How does an antibody grip a largely helical surface where greasy side chains such as Met107 and Trp108 lie among charged ones? The target, a DUF559 domain-containing protein from Sphingomonas, poses this problem.

Target sequence: MLKGNGRSYRRAKRLRREMTLPEVLLWQAVRGRDGEKWRKQHPAGPYILDFYCDAVRLCVEIDGEMHAHGTAPAADARRDAWLAAEGVATLRIPAVEVLNNLDGLVMWIGEVVAERRRDIRGG

Starting antibody Fv: VH: EVQLQQSGPELVKPGASVKMSCKASGYIFTYGKMHWVKQKPGQGLEWIGYIDLQIGLTKYNEKFKGKATLTSDKSSSTAYMELSSLASEDSAVYYCARGIPFPYFEYWGQGTLVTVSA VL: NIMMTQSPSSLAVSAGEKVTMSCKSSQSLLDTYFGINRLAWYQQKPGQSPKLLIYWASKRDSGVPDRFTGSGSGTDFTLTISSVQAEDLAVYYCHQYYSGHTFGGGTKLEIK

Folding the sequences together gives this model.
């Protein structure tokens, strides 16, 4: 299981109580659907992952959320590189698409899960 | 507006390989997949496979494993398909197609004609 | 692997007539979480790329005329053209996107 630090753990606990509408909708649509365990607001080192599936080492991130810092592609690249070093792939999704195209996103995520499961299990 | 622009027709000899391109514009390139579809003259549509444009995972129809190789280049917003060991049955129009992010094909390229001739 | 069977393979009708064509899948295409069938219909006019007509078995794509109606659920699906026009000359394909991707063999519509 990918693990956070004390600071990211405490921050993740607060964020779970303050999920945005796109986060709530995506969470409700993906949890339990693929037969895999999903975690929300999962602490991972110094970071907090929107959604994480440890079984296939997949992180799903919702872009364009109203956070205090509308941070740049450079910060995203550092986070993604850190996760990749831990064997974790990151799938980024625009927040507006969660609101408008949820069933398509759920299909996309499910296909990524299935292909990663195949790759990790060798078949 | 979303557009898929494919590379031009190819005339190739048996045993050769061909690599064709599909340049996407009008929306976020990495949002979803690029699919490829074969149509032999006067015949129906046959799904070849897809590439996930964000994470690079591929899935192939079993019939095309070893025949087709799908790649992409985020920096140029272009997806590629290479066909290897070409034979006469590979003569067809090849389409790229995608939904954003839906798995039904809302957008289609104009097709790339491949003709395999001695 | 999901097999798709279209019928008839071809038909010819006069302008203004009603046309119905069938698409059957070897497995249910119903997504029970969303309550939608993962089936699409495409129109391919001579010399052109396929064009999306219908998704979710019954939802018309933007700009598709009202005379095109998709219906059915599970394994049995129908495309209906209520009053055929000359520009409807095409081959029509169904497409399952429930698991992998499979096209039906097509139905060729000719106008007498």
């Amino acid at each position: 299981m990918l693990k956070g630090n004390g600071r990211s753990y405490r921050r993740a606990k607060r964020l779970r109580r303050e999920m945005t509408l796109p986060e709530v909708l995506l969470w409700q649509a993906v949890r339990g659907r693929d037969g895999e365990k999903w975690r929300k607001q999962h602490p991972a080192g110094p970071y907090i992952l929107d959604f994480y599936c440890d079984a296939v080492r997949l992180c799903v991130e919702i872009d364009g959320e109203m956070h205090a810092h509308g941070t740049a592609p450079a910060a995203d690249a550092r986070r993604d590189a850190w996760l990749a070093a831990e064997g974790v792939a990151t799938l980024r999704i625009p927040a507006v698409e969660v609101l408008n195209n949820l069933d398509g996103l759920v299909m996309w995520i499910g296909e990524v899960v299935a292909e990663r499961r195949r790759d990790i299990r060798g078949g | 507006e979303v557009q898929l622009q494919q590379s031009g027709p190819e005339l190739v000899k048996p045993g050769a390989s061909v690599k064709m391109s599909c340049k996407a514009s009008g929306y976020i390139f990495t949002y979803g997949k690029m699919h490829w579809v074969k149509q032999k003259p006067g015949q129906g549509l046959e799904w070849i496979g897809y590439i996930d444009l964000q994470i690079g995972l591929t899935k192939y129809n079993e019939k095309f494993k070893g025949k087709a190789t799908l790649t992409s280049d985020k920096s140029s917003s272009t997806a590629y398909m290479e066909l290897s060991s070409l034979a006469s049955e590979d003569s067809a129009v090849y389409y790229c197609a995608r939904g954003i992010p839906f798995p039904y094909f809302e957008y289609w390229g104009q097709g790339t004609l491949v003709t395999v001739s001695a | 692997n999901i097999m798709m069977t279209q019928s008839p393979s071809s038909l010819a009708v006069s302008a203004g007539e009603k046309v119905t064509m069938s698409c059957k899948s070897s497995q249910s295409l119903l997504d029970t979480y969303f309550g939608i069938n993962r089936l699409a219909w495409y129109q391919q006019k001579p010399g052109q790329s396929p064009k999306l007509l219908i998704y979710w078995a019954s939802k018309r794509d933007s700009g598709v005329p009202d005379r095109f109606t998709g219906s059915g659920s599970g394994t049995d699906f129908t495309l209906t053209i209520s009053s055929v026009q000359a520009e409807d000359l095409a081959v029509y394909y169904c497409h399952q996107y429930y698991s992998g991707h499979t096209f039906g063999g097509g139905t060729k519509l000719e106008i007498k």

Structures and binding outcomes here are all computer predictions, not measurements. Numbering is sequential along each chain. Binder residues carry VH or VL, and all others belong to the target. The incumbent is the best design so far.

## Step 1: VH 27

Q: Proline in place of VH Tyr27: keep or toss?

A: Toss; predicted binding worsens. This CDR-H1 tyrosine hydrogen-bonds to Glu97, which proline cannot do. That may explain the loss, though the variant has no reliable pose.

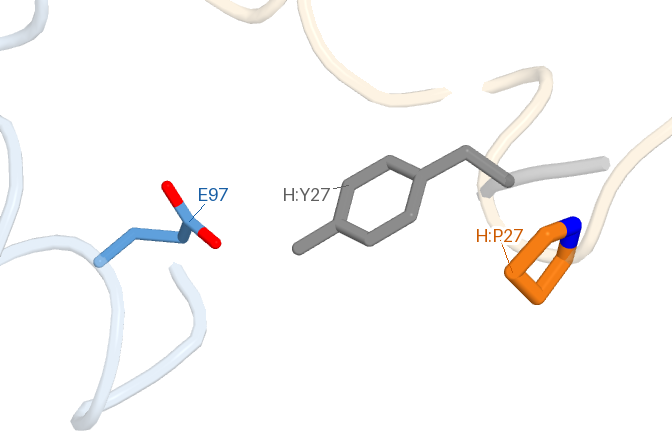
Proline (orange) in place of VH Tyr27 (gray), overlaid on the earlier pose, with target Glu97 (blue). Dashes in these pictures mark polar contacts in a single prediction; the text counts only contacts that most of the models share.

## Step 2: VH 32 and 52

Q: With phenylalanine in place of VH Gly32 and valine in place of VH Asp52, how does binding compare?

A: It is predicted to be far weaker than the incumbent's. VH Gly32 grazes Trp108, while VH Asp52 lies against it and forms a hydrogen bond. The new pose is uncertain; crowding, the loss of a hydrogen-bond acceptor, or both could be responsible.

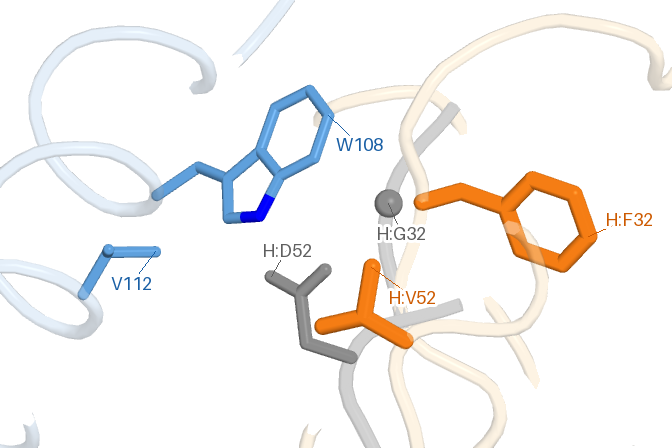
Phenylalanine at VH 32 and valine at VH 52, overlaid on the earlier pose near Trp108 and Val112.

## Step 3: VH 101

Q: What happens to affinity with lysine in place of VH Pro101?

A: Predicted affinity falls sharply. This CDR-H3 proline nestles against Asn101, Gly104 and Leu105. A long, charged side chain probably fits poorly there, although the variant cannot be placed confidently.

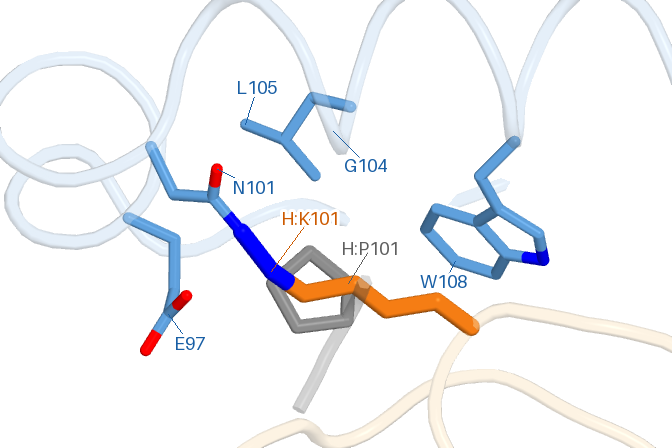
Lysine in place of VH Pro101, with Asn101, Gly104 and Leu105.

## Step 4: VH 55 and VL 33

Q: Glutamine in place of VH Ile55 and leucine in place of VL Tyr33: keep or toss?

A: Toss; modelled binding worsens greatly. The isoleucine touches Val112, while the tyrosine rests on Ala29 and hydrogen-bonds to the Gln28 backbone. Glutamine is more polar and leucine has no hydroxyl, so either could hurt. No dependable pose emerges.

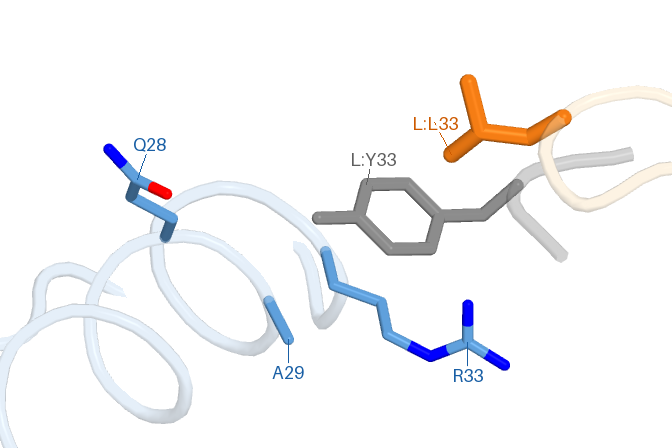
Leucine in place of VL Tyr33, overlaid on the earlier pose near Gln28, Ala29 and Arg33.

## Step 5: VH 31 and VL 34

Q: How does a variant with leucine in place of both VH Tyr31 and VL Phe34 bind?

A: It is predicted to bind more tightly, and becomes the incumbent. VH Leu31 still touches Pro94, Glu97 and Trp108, giving up Leu105 and the hydrogen bond to Glu97. VL Leu34 trades Leu102, Asp103 and Val106 for Met107. Nearby, VL Tyr33 moves its hydrogen bond to the Ala29 backbone and meets Arg33. Smaller side chains may seat the loops better, but neither mutation can be credited alone.

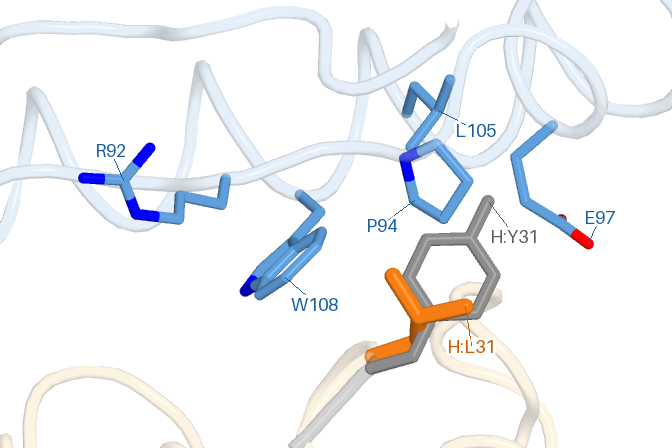
Leucine in place of VH Tyr31, with Pro94, Glu97, Leu105 and Trp108.

## Step 6: VH 31

Q: What does methionine in place of VH Leu31 do to affinity?

A: Computed affinity falls steeply. Methionine reaches Pro94 and Glu97 but misses Trp108. Elsewhere, VH Tyr27 loses its packing against Glu97, and VL Arg38 its salt bridge to Glu111. Leucine and methionine are both hydrophobic, so shape seems to matter.

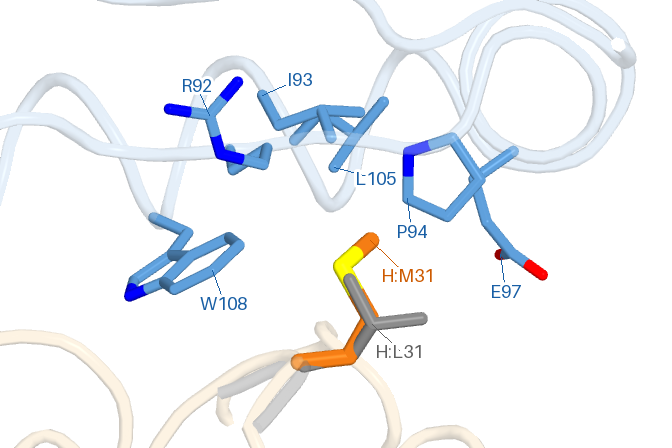
Methionine in place of VH Leu31, with Pro94, Glu97 and Trp108.

## Step 7: VH 102

Q: Aspartate in place of VH Phe102: keep or toss?

A: Keep; predicted binding improves. The phenyl ring lies across Asn101, Asp103 and Gly104, whereas aspartate hydrogen-bonds to Asn101. A polar partner plausibly suits this polar patch better. VH Ile28 also gains contact with Pro94, although the salt bridge from VL Arg38 to Glu111 goes.

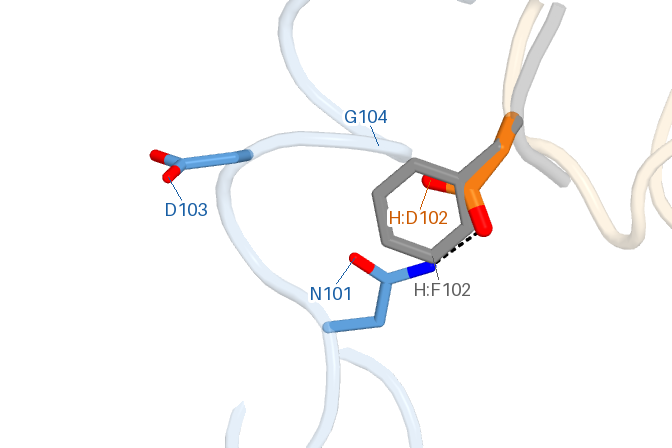
Aspartate in place of VH Phe102, with Asn101, Asp103 and Gly104.

## Step 8: VH 31 and 100

Q: With asparagine in place of VH Leu31 and aspartate in place of VH Ile100, how does binding compare?

A: It is expected to be much weaker. The leucine contacts Glu97 and Trp108; the isoleucine only brushes Glu97 and Asn101. Asparagine may cover Trp108 poorly, and aspartate may repel Glu97, but there is no trustworthy pose to check.

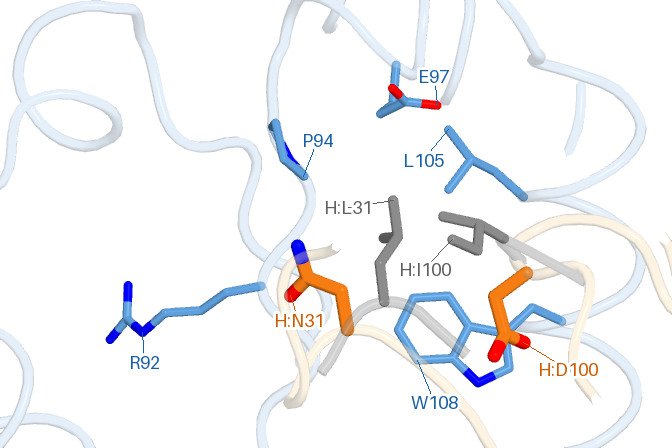
Asparagine at VH 31 and aspartate at VH 100, overlaid on the earlier pose near Glu97 and Trp108.

## Step 9: VH 31 and 102

Q: What happens to affinity with tyrosine in place of VH Leu31 and phenylalanine in place of VH Asp102?

A: Predicted affinity drops a long way. Tyrosine recovers its original contacts, and phenylalanine swaps the Asn101 hydrogen bond for packing against Asn101, Gly104 and Met107. Meanwhile VL Leu34 and VL Trp56 both lose Met107, suggesting that the restored rings gain contacts at the expense of VL.

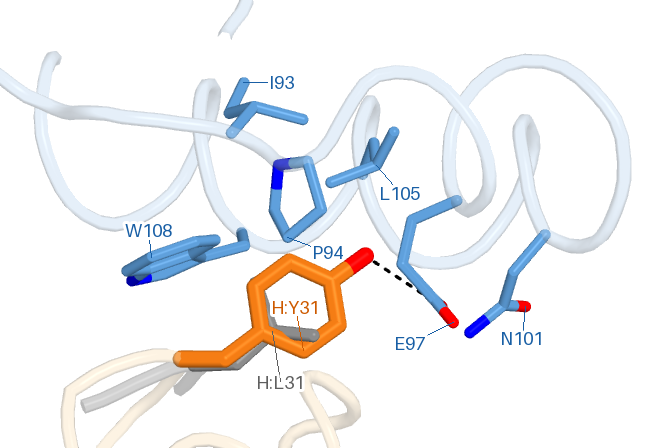
Tyrosine in place of VH Leu31, with Pro94, Glu97, Leu105 and Trp108.

## Step 10: VH 57

Q: Isoleucine in place of VH Leu57: keep or toss?

A: Either. Predicted binding is about the same, so the incumbent stays. Leucine skims Val112, Glu115, Arg116 and Asp119, while isoleucine settles against Glu115. This CDR-H2 position appears peripheral.

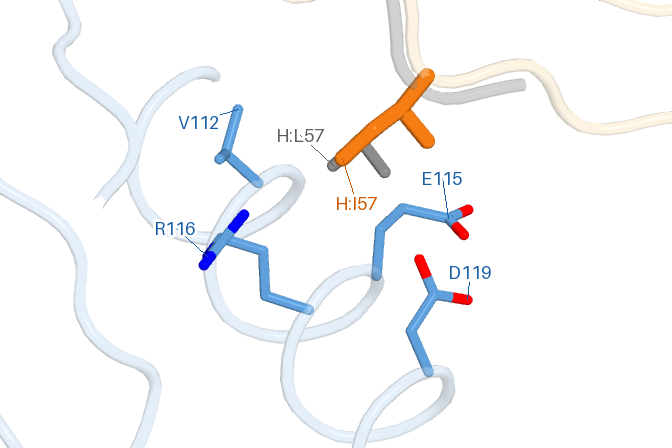
Isoleucine in place of VH Leu57, with Val112, Glu115, Arg116 and Asp119.

## Step 11: VL 31

Q: How does a variant with glycine in place of VL Asp31 bind?

A: It is modelled to bind far more weakly than the incumbent. The salt bridge to Arg33 disappears, and glycine makes no lasting contact. VL Leu34 also loses Arg33 and Met107, so the charge pair probably helps position CDR-L1.

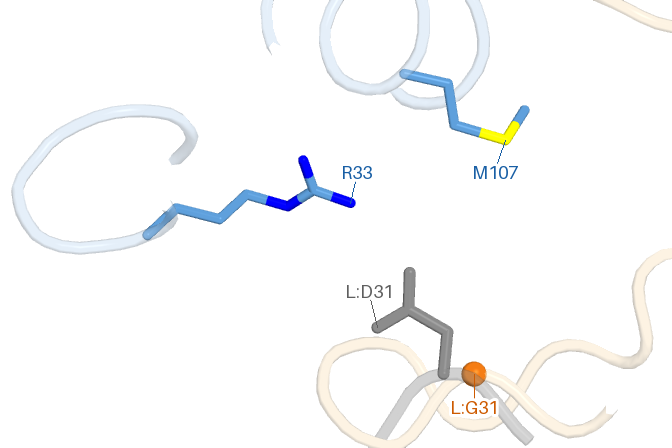
Glycine in place of VL Asp31, with Arg33 and Met107.

## Step 12: VL 36 and 38

Q: What happens to affinity with lysine in place of VL Ile36 and leucine in place of VL Arg38?

A: Predicted affinity rises, and both mutations carry forward. The isoleucine has no stable partner, whereas lysine forms a salt bridge with Asp103. Leucine preserves the arginine's contact with Met107 while removing a positive charge near Arg33. Both changes look helpful, but their shares are unknown.

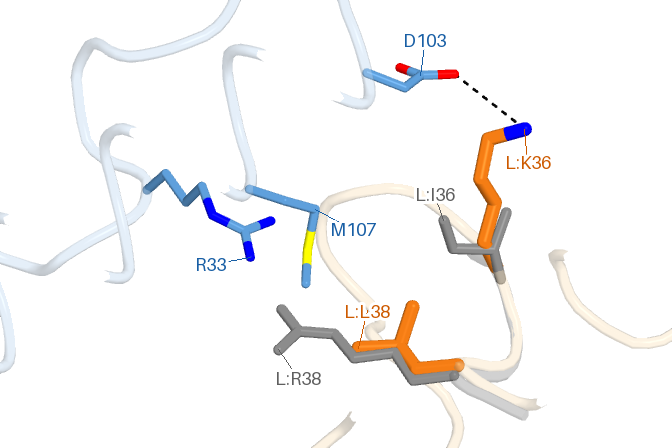
Lysine at VL 36 and leucine at VL 38, with Arg33, Asp103 and Met107.

## Step 13: VH 101

Q: Tyrosine in place of VH Pro101: keep or toss?

A: Toss; computed binding is far worse. Proline now rests against Leu105 and Trp108. Tyrosine touches both and adds hydrogen bonds to Glu97, Asn101 and Trp108, the last involving backbone, but the binding pose changes. Together with the lysine result, this suggests that proline's compactness or rigidity matters more than extra bonds.

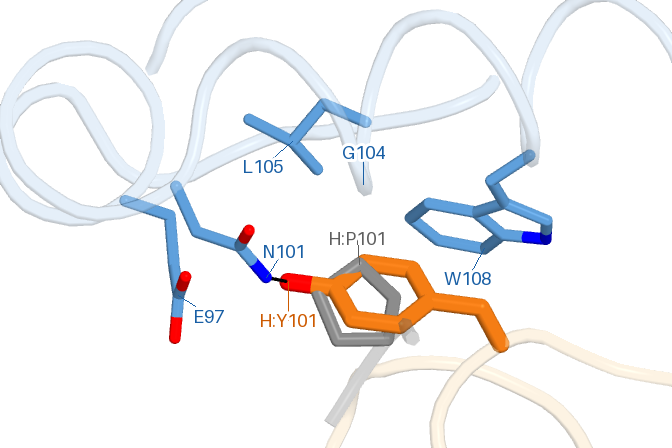
Tyrosine in place of VH Pro101, with Glu97, Asn101, Leu105 and Trp108.

## Step 14: VH 50

Q: With asparagine in place of VH Tyr50, how does binding compare?

A: The variant is predicted to bind much like the incumbent, which stays. Both side chains merely graze Glu115. VH Lys33 loses its salt bridge to Glu111 but gains contact with Trp108, perhaps in compensation.

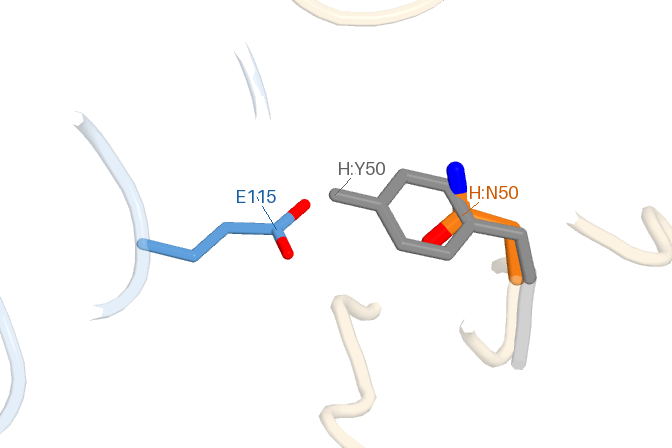
Asparagine in place of VH Tyr50, with Glu115.

## Step 15: VH 28 and 55

Q: What happens to affinity with tryptophan in place of VH Ile28 and methionine in place of VH Ile55?

A: Predicted affinity holds about steady, and neither mutation is kept. Tryptophan turns a glancing touch on Pro94 into packing against His67, Ala68 and Pro94. Methionine retains Val112 and adds Leu91. The contacts do not explain why this broader coverage brings no clear gain.

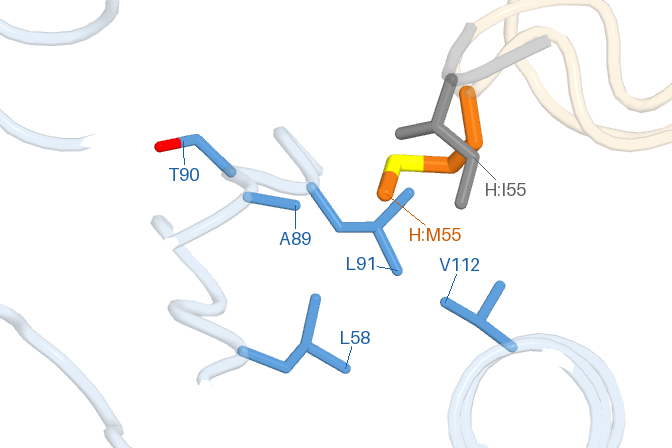
Methionine in place of VH Ile55, with Leu91 and Val112.

## What the target wants

The best design comes from step 12 and is predicted to bind far better than the start. It carries VH Leu31, VH Asp102, VL Leu34, VL Lys36 and VL Leu38.

Final design: VH: EVQLQQSGPELVKPGASVKMSCKASGYIFTLGKMHWVKQKPGQGLEWIGYIDLQIGLTKYNEKFKGKATLTSDKSSSTAYMELSSLASEDSAVYYCARGIPDPYFEYWGQGTLVTVSA VL: NIMMTQSPSSLAVSAGEKVTMSCKSSQSLLDTYLGKNLLAWYQQKPGQSPKLLIYWASKRDSGVPDRFTGSGSGTDFTLTISSVQAEDLAVYYCHQYYSGHTFGGGTKLEIK

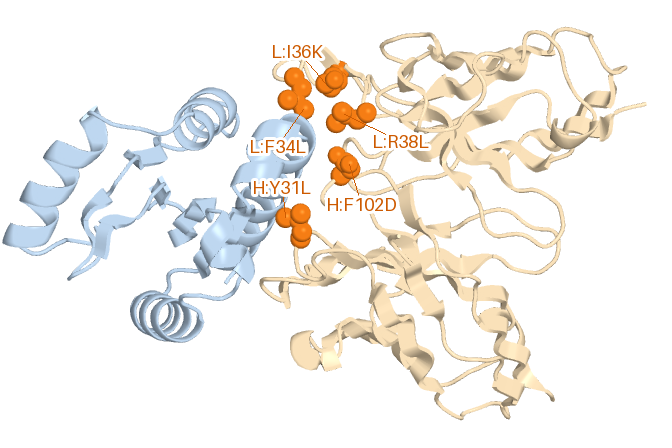
The final complex, with the target pale blue, the binder pale orange and mutated side chains as orange spheres.

The predictions favor compact hydrophobic side chains at the centre: VH Leu31 and VH Pro101 against Trp108, with VL Leu34 and VL Leu38 against Met107. Around them, they favor matched polar partners: VL Asp31 for Arg33, VL Lys36 for Asp103, VH Asp102 for Asn101 and VH Tyr27 for Glu97. The hydrogen bonds from VH Asp52 and VL Tyr33 also look worth preserving, though neither is tested alone.

They argue against bulk at VH 101, methionine at VH 31 and stripping away those polar partners, and possibly against positive charge beside Arg33. Extra contacts at the rim bring little predicted benefit.